A helical minibinder against Nuclear transport factor 2

The binder covered a largely helical surface on Nuclear transport factor 2 from Schizosaccharomyces pombe, where aromatic and aliphatic side chains lay among glutamines and threonines, beside a loop and strand. All structures and binding outcomes here were computed rather than measured, and may be mistaken.

Target sequence: MADYNALATQFTQFYYQTFDSDRSQLSSLYREESMLSFEGAQLQGTKAIVEKLVSLPFQRVQHRISTLDAQPTGTTGSVIVMVTGELLLDEEQMAQRYSQVFHLVNNNGNYYVLNDLFRLNYG

Starting binder, 89 residues: SKKAEKKFRKFMKKFRELGMSEEEFKVYEKIFEKMEEVRKENGGSKKLSDEEFDKLSEDLQKEARKAGLEIPPSVAKLAVRAMFRAIYN

This is the structural model for those sequences.
């Protein structure tokens, strides 16, 4: 992928639209070797990752991207993405700031999330 | 429809703010037009079949290549479902 910024931006925006709408539909983006770090909790595999995301204690969520940085990770088309942004949960009036890293691995043109690191920014 | 077009443009506004090129936008606009046609053929259903989404995903890749762009298959598959939900649901 010659334009890794376009890939990262489009993947992340569509990922968040899907997450915010129905996060159970993200399962096809993770594999058995995928890992999620969510506020320090480490999970591996599609089932564990998606169960964690579905179990999060909110009914409504909106991601707002503030910044996005991307770099290729080697020569195979894989991309690392660092996102900072805001997370608006349920009826909360104040958004919470977060950081997230995606490692998007290219498997013959099919990208999946190999690594996913999520942190709320406490200050 | 005009309602759907407004929702499409609202959905795409965020991509334009993050630097989506005019060429990329036109590709997604063509796919929106195809979604309108597919939905009309299905009587305005709020759901498309997996086969219908797969066809739209292939069309997205085809339109991108015509414009000199490349959209990976996994991104195209994610995109058509995200767009459909944002516009019609």
């Amino acid at each position: 992928m010659a334009d890794y910024n376009a890939l990262a931006t489009q993947f992340t925006q569509f990922y968040y639209q899907t997450f915010d709408s129905d996060r159970s539909q993200l399962s096809s983006l993770y594999r058995e070797e995928s890992m999620l770090s969510f506020e320090g909790a480490q999970l591996q595999g599609t089932k564990a990752i998606v169960e964690k995301l579905v179990s999060l204690p909110f009914q409504r969520v909106q991601h707002r991207i503030s910044t996005l940085d991307a770099q290729p990770t080697g020569t195979t088309g894989s991309v690392i993405v660092m996102v900072t942004g805001e997370l608006l949960l349920d009826e909360e009036q104040m958004a919470q700031r977060y950081s997230q890293v995606f490692h998007l691995v290219n498997n013959n043109g099919n990208y999946y999330v190999l690594n996913d690191l999520f942190r709320l920014n406490y200050g | 429809s005009k309602k759907a077009e407004k929702k499409f443009r609202k959905f795409m506004k965020k991509f334009r703010e993050l630097g989506m090129s005019e060429e990329e936008f036109k590709v997604y606009e063509k796919i929106f037009e195809k979604m309108e046609e597919v939905r009309k053929e299905n009587g305005g259903s709020k759901k498309l079949s997996d086969e219908e989404f797969d066809k739209l995903s292939e069309d997205l890749q085809k339109e991108a290549r015509k414009a000199g762009l490349e959209i990976p298959p996994s991104v195209a598959k994610l995109a058509v479902r995200a767009m459909f939900r944002a516009i019609y649901n």

At the start, binder Phe11, Phe15, Tyr28, Leu78, Ala79 and Ala82 surrounded target Phe14. Each trial altered the running best binder, and its changes were carried forward only if they improved on it.

Trial 1, p.Glu5Arg/p.Phe15Met/p.Arg85Leu, outperformed the start in silico and became the running best. In binder helix 4, Leu85 traded a hydrogen bond to target Thr18 for packing against Thr18 and Ser21. In helix 1, Met15 kept the contacts with target Gln10, Gln13 and Phe14, while position 5 still had no lasting partner. No single change could be credited.

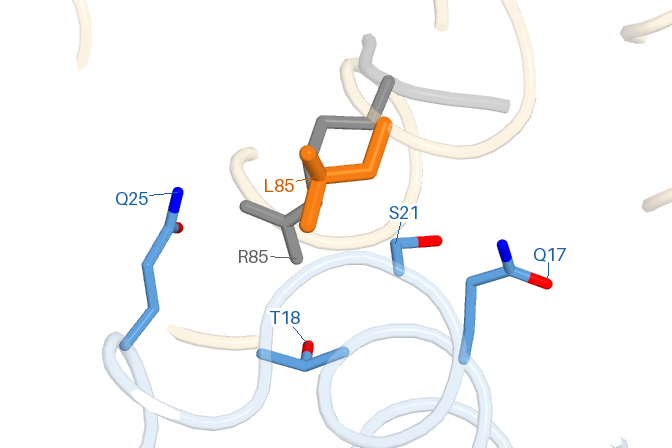
The p.Arg85Leu change, with the old side chain gray, the new one orange and target Gln17, Thr18, Ser21 and Gln25 blue. The close-ups each come from a single predicted structure, whose polar contacts are dashed; the discussion ignores those that don't recur across predictions.

Trial 2, p.Tyr28Phe/p.Leu78Ile/p.Leu85Phe, greatly underperformed the running best. It removed the helix 2 hydroxyl that bonded to target Gln10 and reshaped two contacting leucines in helix 4, but no reliable complex emerged to show which mattered.

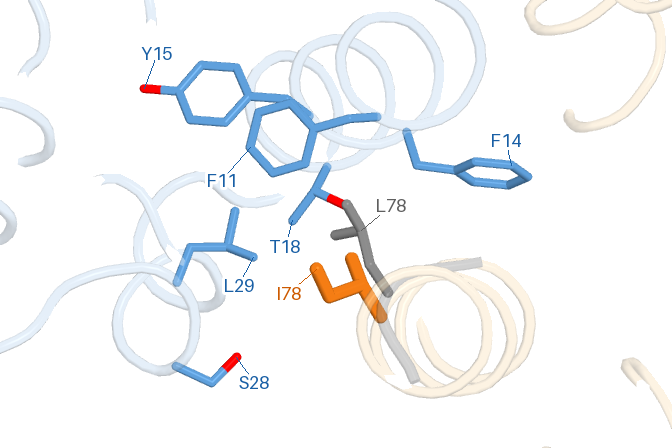
The p.Leu78Ile change, shown with target Phe11, Phe14 and Leu29.

In trial 3, p.Leu85Lys underperformed. The lysine left target Thr18 and Ser21 to hydrogen-bond with Gln25, and the binder shifted, losing the bond from its Tyr28 to target Gln10. A new polar contact apparently could not replace leucine's fit.

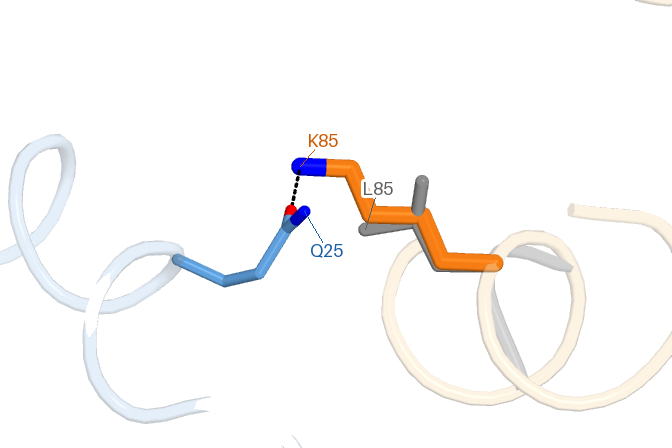
The p.Leu85Lys change near target Gln25, with the old binder overlaid on the new pose.

Trial 4 introduced p.Leu85Phe alone and also underperformed. The ring lay against target Ser21 and Gln25 instead of Thr18 and Ser21, suggesting that shape mattered here as well as hydrophobicity.

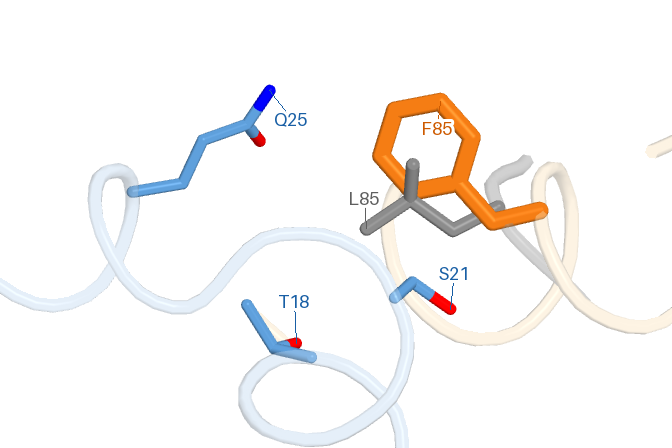
The p.Leu85Phe change beside target Thr18, Ser21 and Gln25.

With p.Glu24Ser/p.Ser74Thr/p.Leu78Trp, trial 5 underperformed by a wide margin. Binder position 24 lost its hydrogen bond to target Gln10, while Thr74 still bonded to the target backbone. Trp78 kept leucine's partners, target Phe11, Phe14 and Leu29, and added Tyr111, but the pose moved and binder Phe11 and Met15 left target Phe14. The bulky indole may have contributed to that displacement.

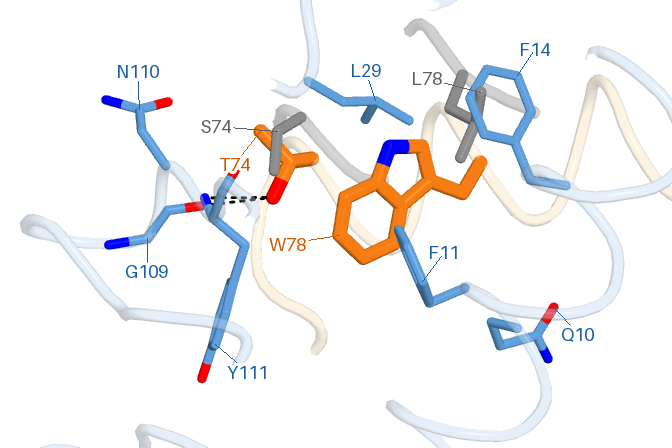
The p.Ser74Thr/p.Leu78Trp changes with target Phe11, Phe14, Leu29, Gly109 and Tyr111.

Trial 6, p.Phe11Leu, outperformed the running best in silico and was kept. The helix 1 ring had rested on target Phe14 and Gln17, whereas leucine only grazed these and Gln13. Binder Met83 now reached target Phe14, and binder Leu18 met target Ile65, although binder Glu24 lost its hydrogen bond. The smaller side chain perhaps let its neighbours settle more favorably.

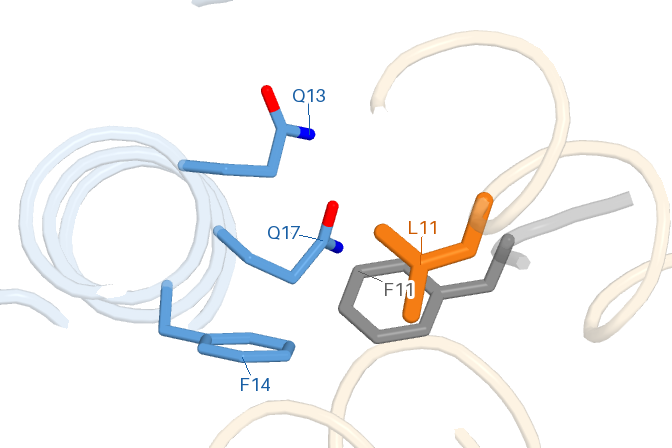
The p.Phe11Leu change beside target Gln13, Phe14 and Gln17.

Trial 7, p.Lys10Glu/p.Glu41Lys/p.Pro73Ala, roughly matched the running best and was not kept. Neither charge reversal involved a lasting target contact. Ala73 merely brushed target Gly109 and Asn110 where proline had sat against Gly109, so that contact seemed to contribute little.

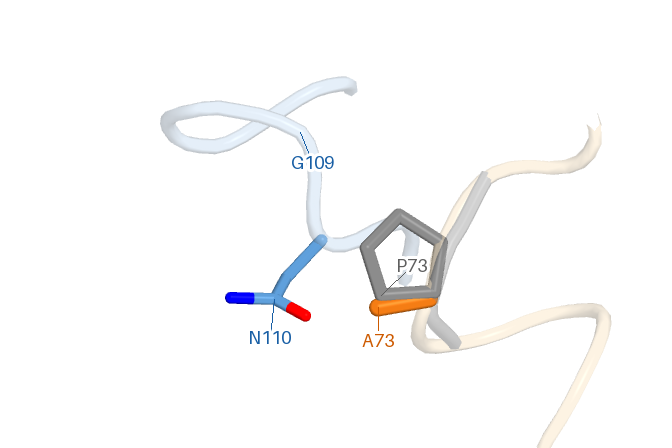
The p.Pro73Ala change near target Gly109 and Asn110.

In trial 8, p.Lys14Gly made little difference and was set aside. Lysine's packing against target Gln13 gave way to a backbone hydrogen bond with the same residue, suggesting that this helix 1 side chain was dispensable.

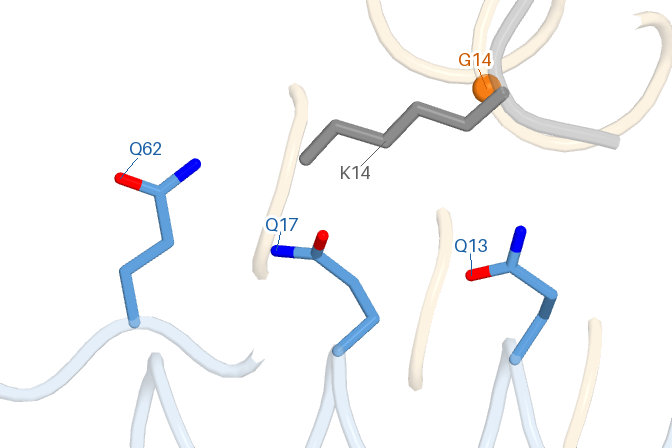
The p.Lys14Gly change with target Gln13, Gln17 and Gln62.

The reversion p.Met15Phe in trial 9 came out about level, so methionine stayed. Phenylalanine retained target Gln13 and Phe14 but not Gln10. With leucine at binder position 11, either hydrophobic side chain appeared adequate.

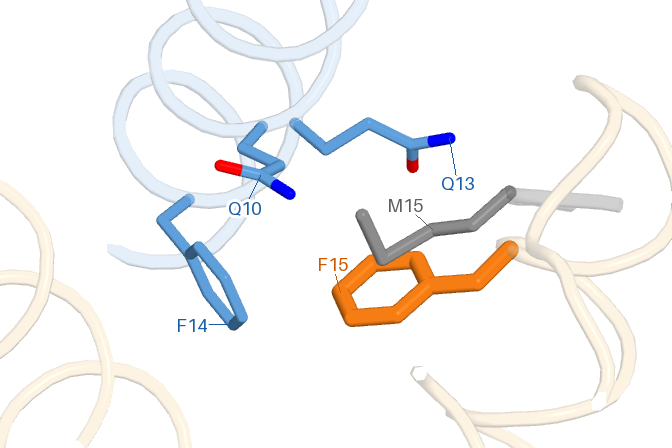
The p.Met15Phe change beside target Gln10, Gln13 and Phe14.

Trial 10, p.Met15Leu/p.Met83Trp/p.Leu85Ala, underperformed severely. Both methionines had touched target Phe14, and the leucine had covered target Thr18 and Ser21. Crowding at one site and lost packing at the other were plausible causes, but the binder could not be placed with confidence.

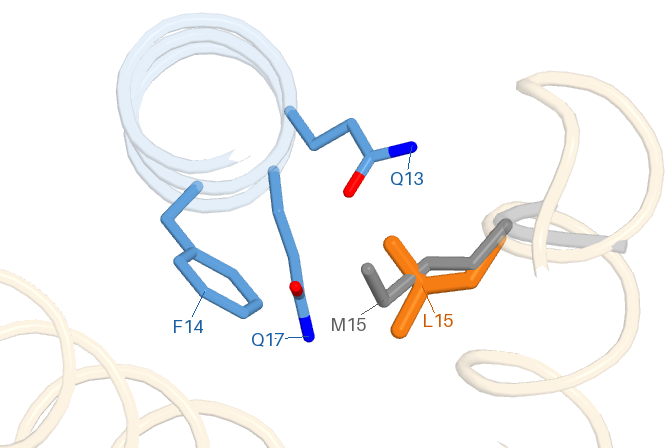
The p.Met15Leu change with target Gln13, Phe14 and Gln17, the old binder overlaid on the new pose.

Trial 11 combined p.Met15Asn/p.Leu78Ser/p.Ala79Ile and heavily underperformed. All three original residues had contacted target Phe14. Making two polar and enlarging the third may have spoiled the ring's nonpolar enclosure, though the new arrangement was too uncertain to interpret.

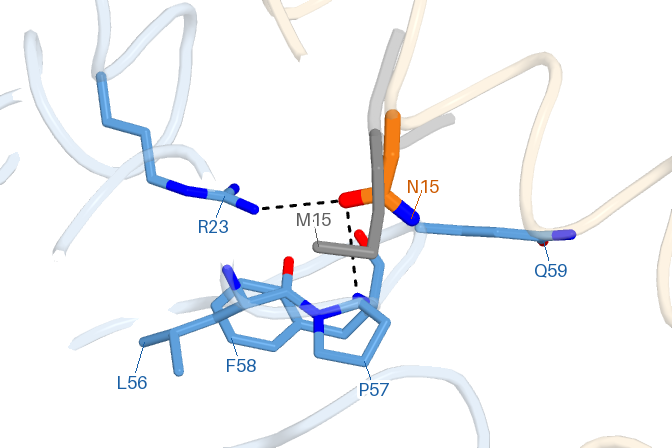
The p.Met15Asn change with target Arg23, Leu56 and Phe58, the old binder overlaid on the new pose.

In trial 12, p.Leu11Phe/p.Met15Leu/p.Tyr28Phe greatly underperformed in silico. Binder Phe11 returned to target Phe14 and Gln17, while binder Met83 lost its contact there. Leu15 exchanged target Gln10 for Thr9, and Phe28 kept tyrosine's packing without the hydrogen bond to target Gln10. Undoing the gain of trial 6 probably explained part of the drop.

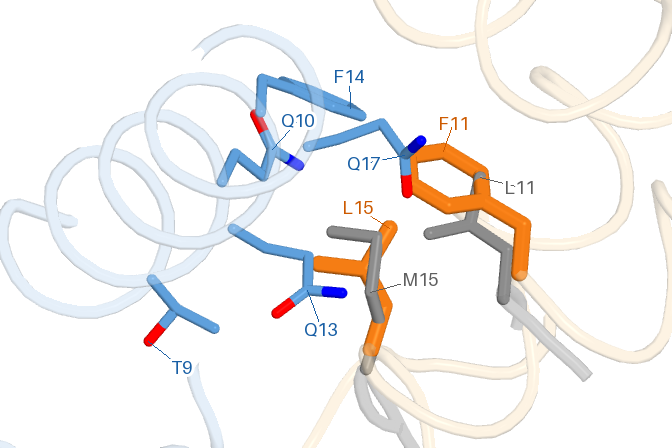
The p.Leu11Phe/p.Met15Leu changes with target Thr9, Gln10, Gln13, Phe14 and Gln17.

Trial 13, p.Leu11Phe/p.Tyr28Phe/p.Leu85Tyr, likewise underperformed by far. Of the new rings, Phe11 touched only target Gln17, Phe28 kept target Phe14 but lost Gln10, and Tyr85 moved from target Thr18 and Ser21 to Gln25. Lysine and phenylalanine at position 85 had also reached Gln25 while giving up Thr18.

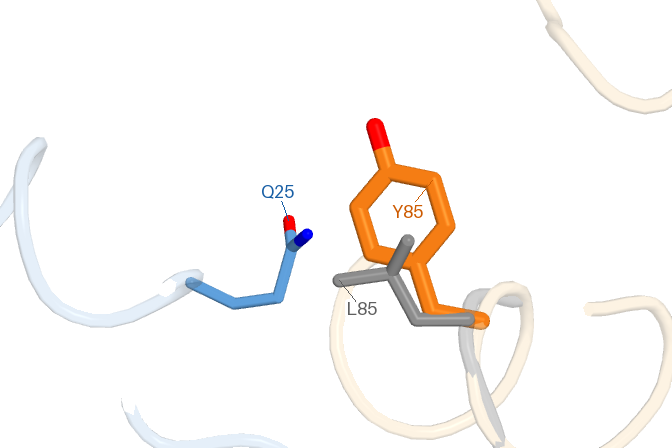
The p.Leu85Tyr change near target Gln25, with the old binder overlaid on the new pose.

With p.Lys14Asp/p.Pro72Lys/p.Leu85Asp, trial 14 underperformed sharply. Asp14 lost target Gln13, while Lys72, in the binder loop before helix 4, retained target Leu7 and Tyr111. Asp85 left target Thr18 and Ser21 and only skimmed Gln25. A short, charged side chain was probably a poor substitute for leucine, although its effect was not isolated.

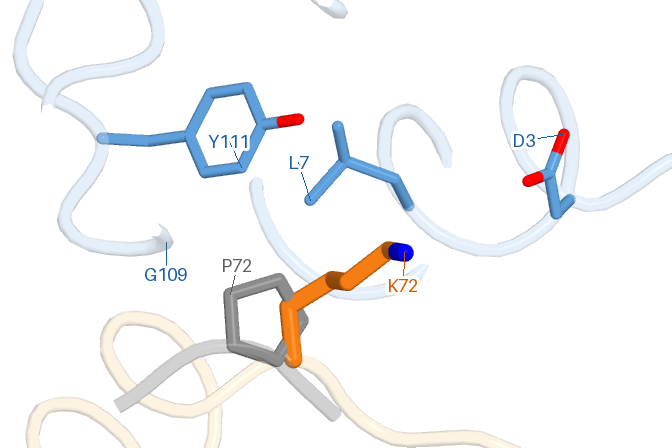
The p.Pro72Lys change with target Asp3, Leu7, Gly109 and Tyr111.

Trial 16 of the series is preceded here by trial 15, in which p.Leu11Tyr/p.Ala79Ser/p.Ala82Leu greatly underperformed. Both alanines had lain against target Phe14, with binder Leu11 at its edge. Added bulk and polarity may not have fitted so close to the ring, but no dependable binding geometry remained to confirm this.

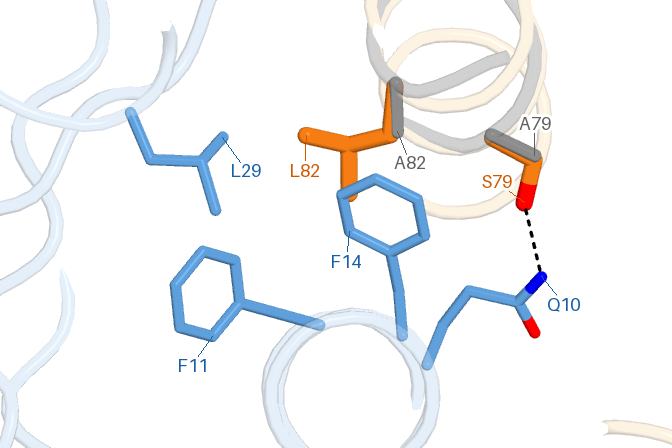
The p.Ala79Ser/p.Ala82Leu changes with target Gln10, Phe11, Phe14 and Leu29, the old binder overlaid on the new pose.

Trial 16, p.Lys3Glu/p.Val75Ile/p.Lys77Glu, outperformed the running best in silico and replaced it. In helix 4, valine had scarcely reached target Leu7 and Gln10, whereas isoleucine, one carbon larger, nestled against target Leu7, Phe11 and Tyr111. Binder Ser74 also gained a backbone-to-backbone hydrogen bond with target Gly109. Positions 3 and 77 had no lasting target contact before or after, so better hydrophobic filling was the likeliest explanation, though it was not tested alone.

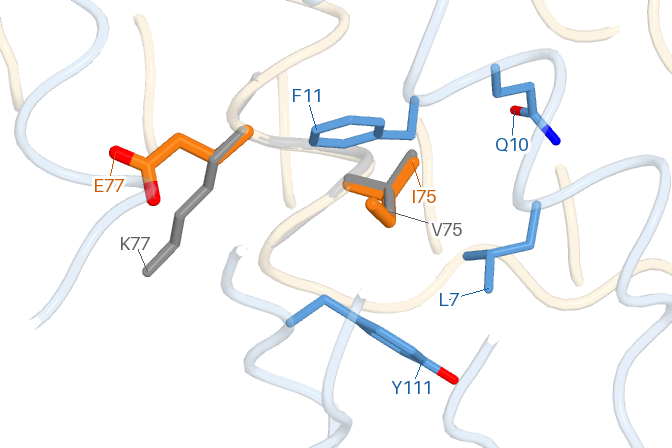
The p.Val75Ile/p.Lys77Glu changes with target Leu7, Gln10, Phe11 and Tyr111.

In trial 17, p.Pro72Ser underperformed. Serine kept target Gly109 and Tyr111 but lost Leu7, and binder Met15 and Tyr28 no longer packed against target Gln10. Proline's nonpolar ring may have both covered that leucine and steadied the binder loop.

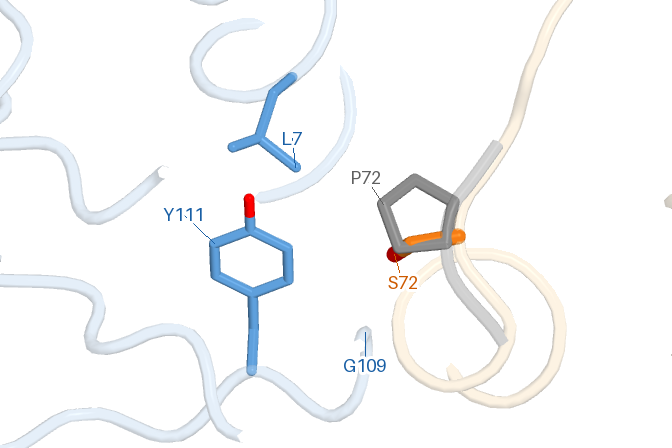
The p.Pro72Ser change beside target Leu7, Gly109 and Tyr111.

Trial 18, p.Leu18Asn/p.Met20Leu/p.Pro73Ile, underperformed as well. In helix 1, Asn18 met target Gln13 in place of Thr9 and Ile65, plausibly sacrificing useful nonpolar contact. Position 20 remained without a steady partner, Ile73 only brushed target Gly109 and Asn110, and binder Tyr28 lost its hydrogen bond.

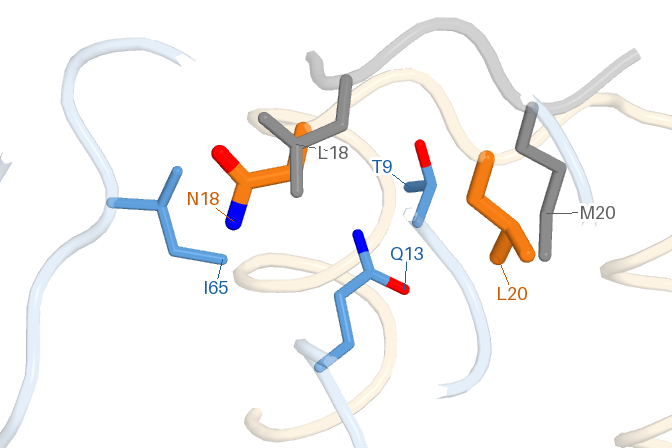
The p.Leu18Asn/p.Met20Leu changes with target Thr9, Gln13 and Ile65.

The single change p.Tyr28Ser in trial 19 underperformed drastically in silico. Tyrosine had hydrogen-bonded to target Gln10 and lain against both it and Phe14, and without it no credible complex formed. Serine retained a hydroxyl but presumably lacked the reach and surface to do either job.

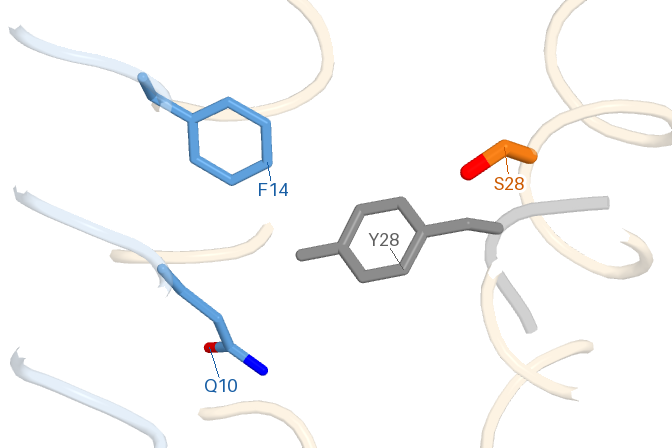
The p.Tyr28Ser change with target Gln10 and Phe14.

The overall best was the design from trial 16, which far outperformed the start in silico and had a confidently predicted interface. It carried p.Lys3Glu/p.Glu5Arg/p.Phe11Leu/p.Phe15Met/p.Val75Ile/p.Lys77Glu/p.Arg85Leu.

Final binder sequence: SKEARKKFRKLMKKMRELGMSEEEFKVYEKIFEKMEEVRKENGGSKKLSDEEFDKLSEDLQKEARKAGLEIPPSIAELAVRAMFLAIYN

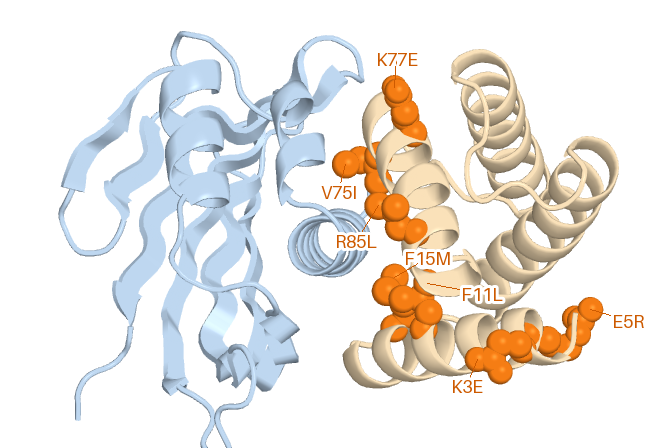
The final complex, with the target pale blue, the binder pale orange and side chains that differ from the start as orange spheres.

The predictions favored a close, nonpolar enclosure of target Phe14, built from binder Met15 or Phe15, Tyr28, Leu78, Met83 and the small Ala79 and Ala82. Tyr28, which also hydrogen-bonded to target Gln10, had the strongest individual evidence. Around this centre, they favored medium-sized aliphatic side chains on the binder: leucine over phenylalanine at 11, Leu18 against target Thr9 and Ile65, Ile75 against target Leu7, Phe11 and Tyr111, and Leu85 against target Thr18 and Ser21. Binder Pro72 covered target Leu7 and binder Ser74 bonded to the target backbone, while positions 14 and 73 tolerated glycine and alanine, respectively.

The predictions disfavored serine at binder positions 28 and 72, and lysine or phenylalanine at 85. On the weaker evidence of combined changes, they also argued against removing the Tyr28 hydroxyl or adding bulk or polarity to the face of helix 4 that met target Phe14.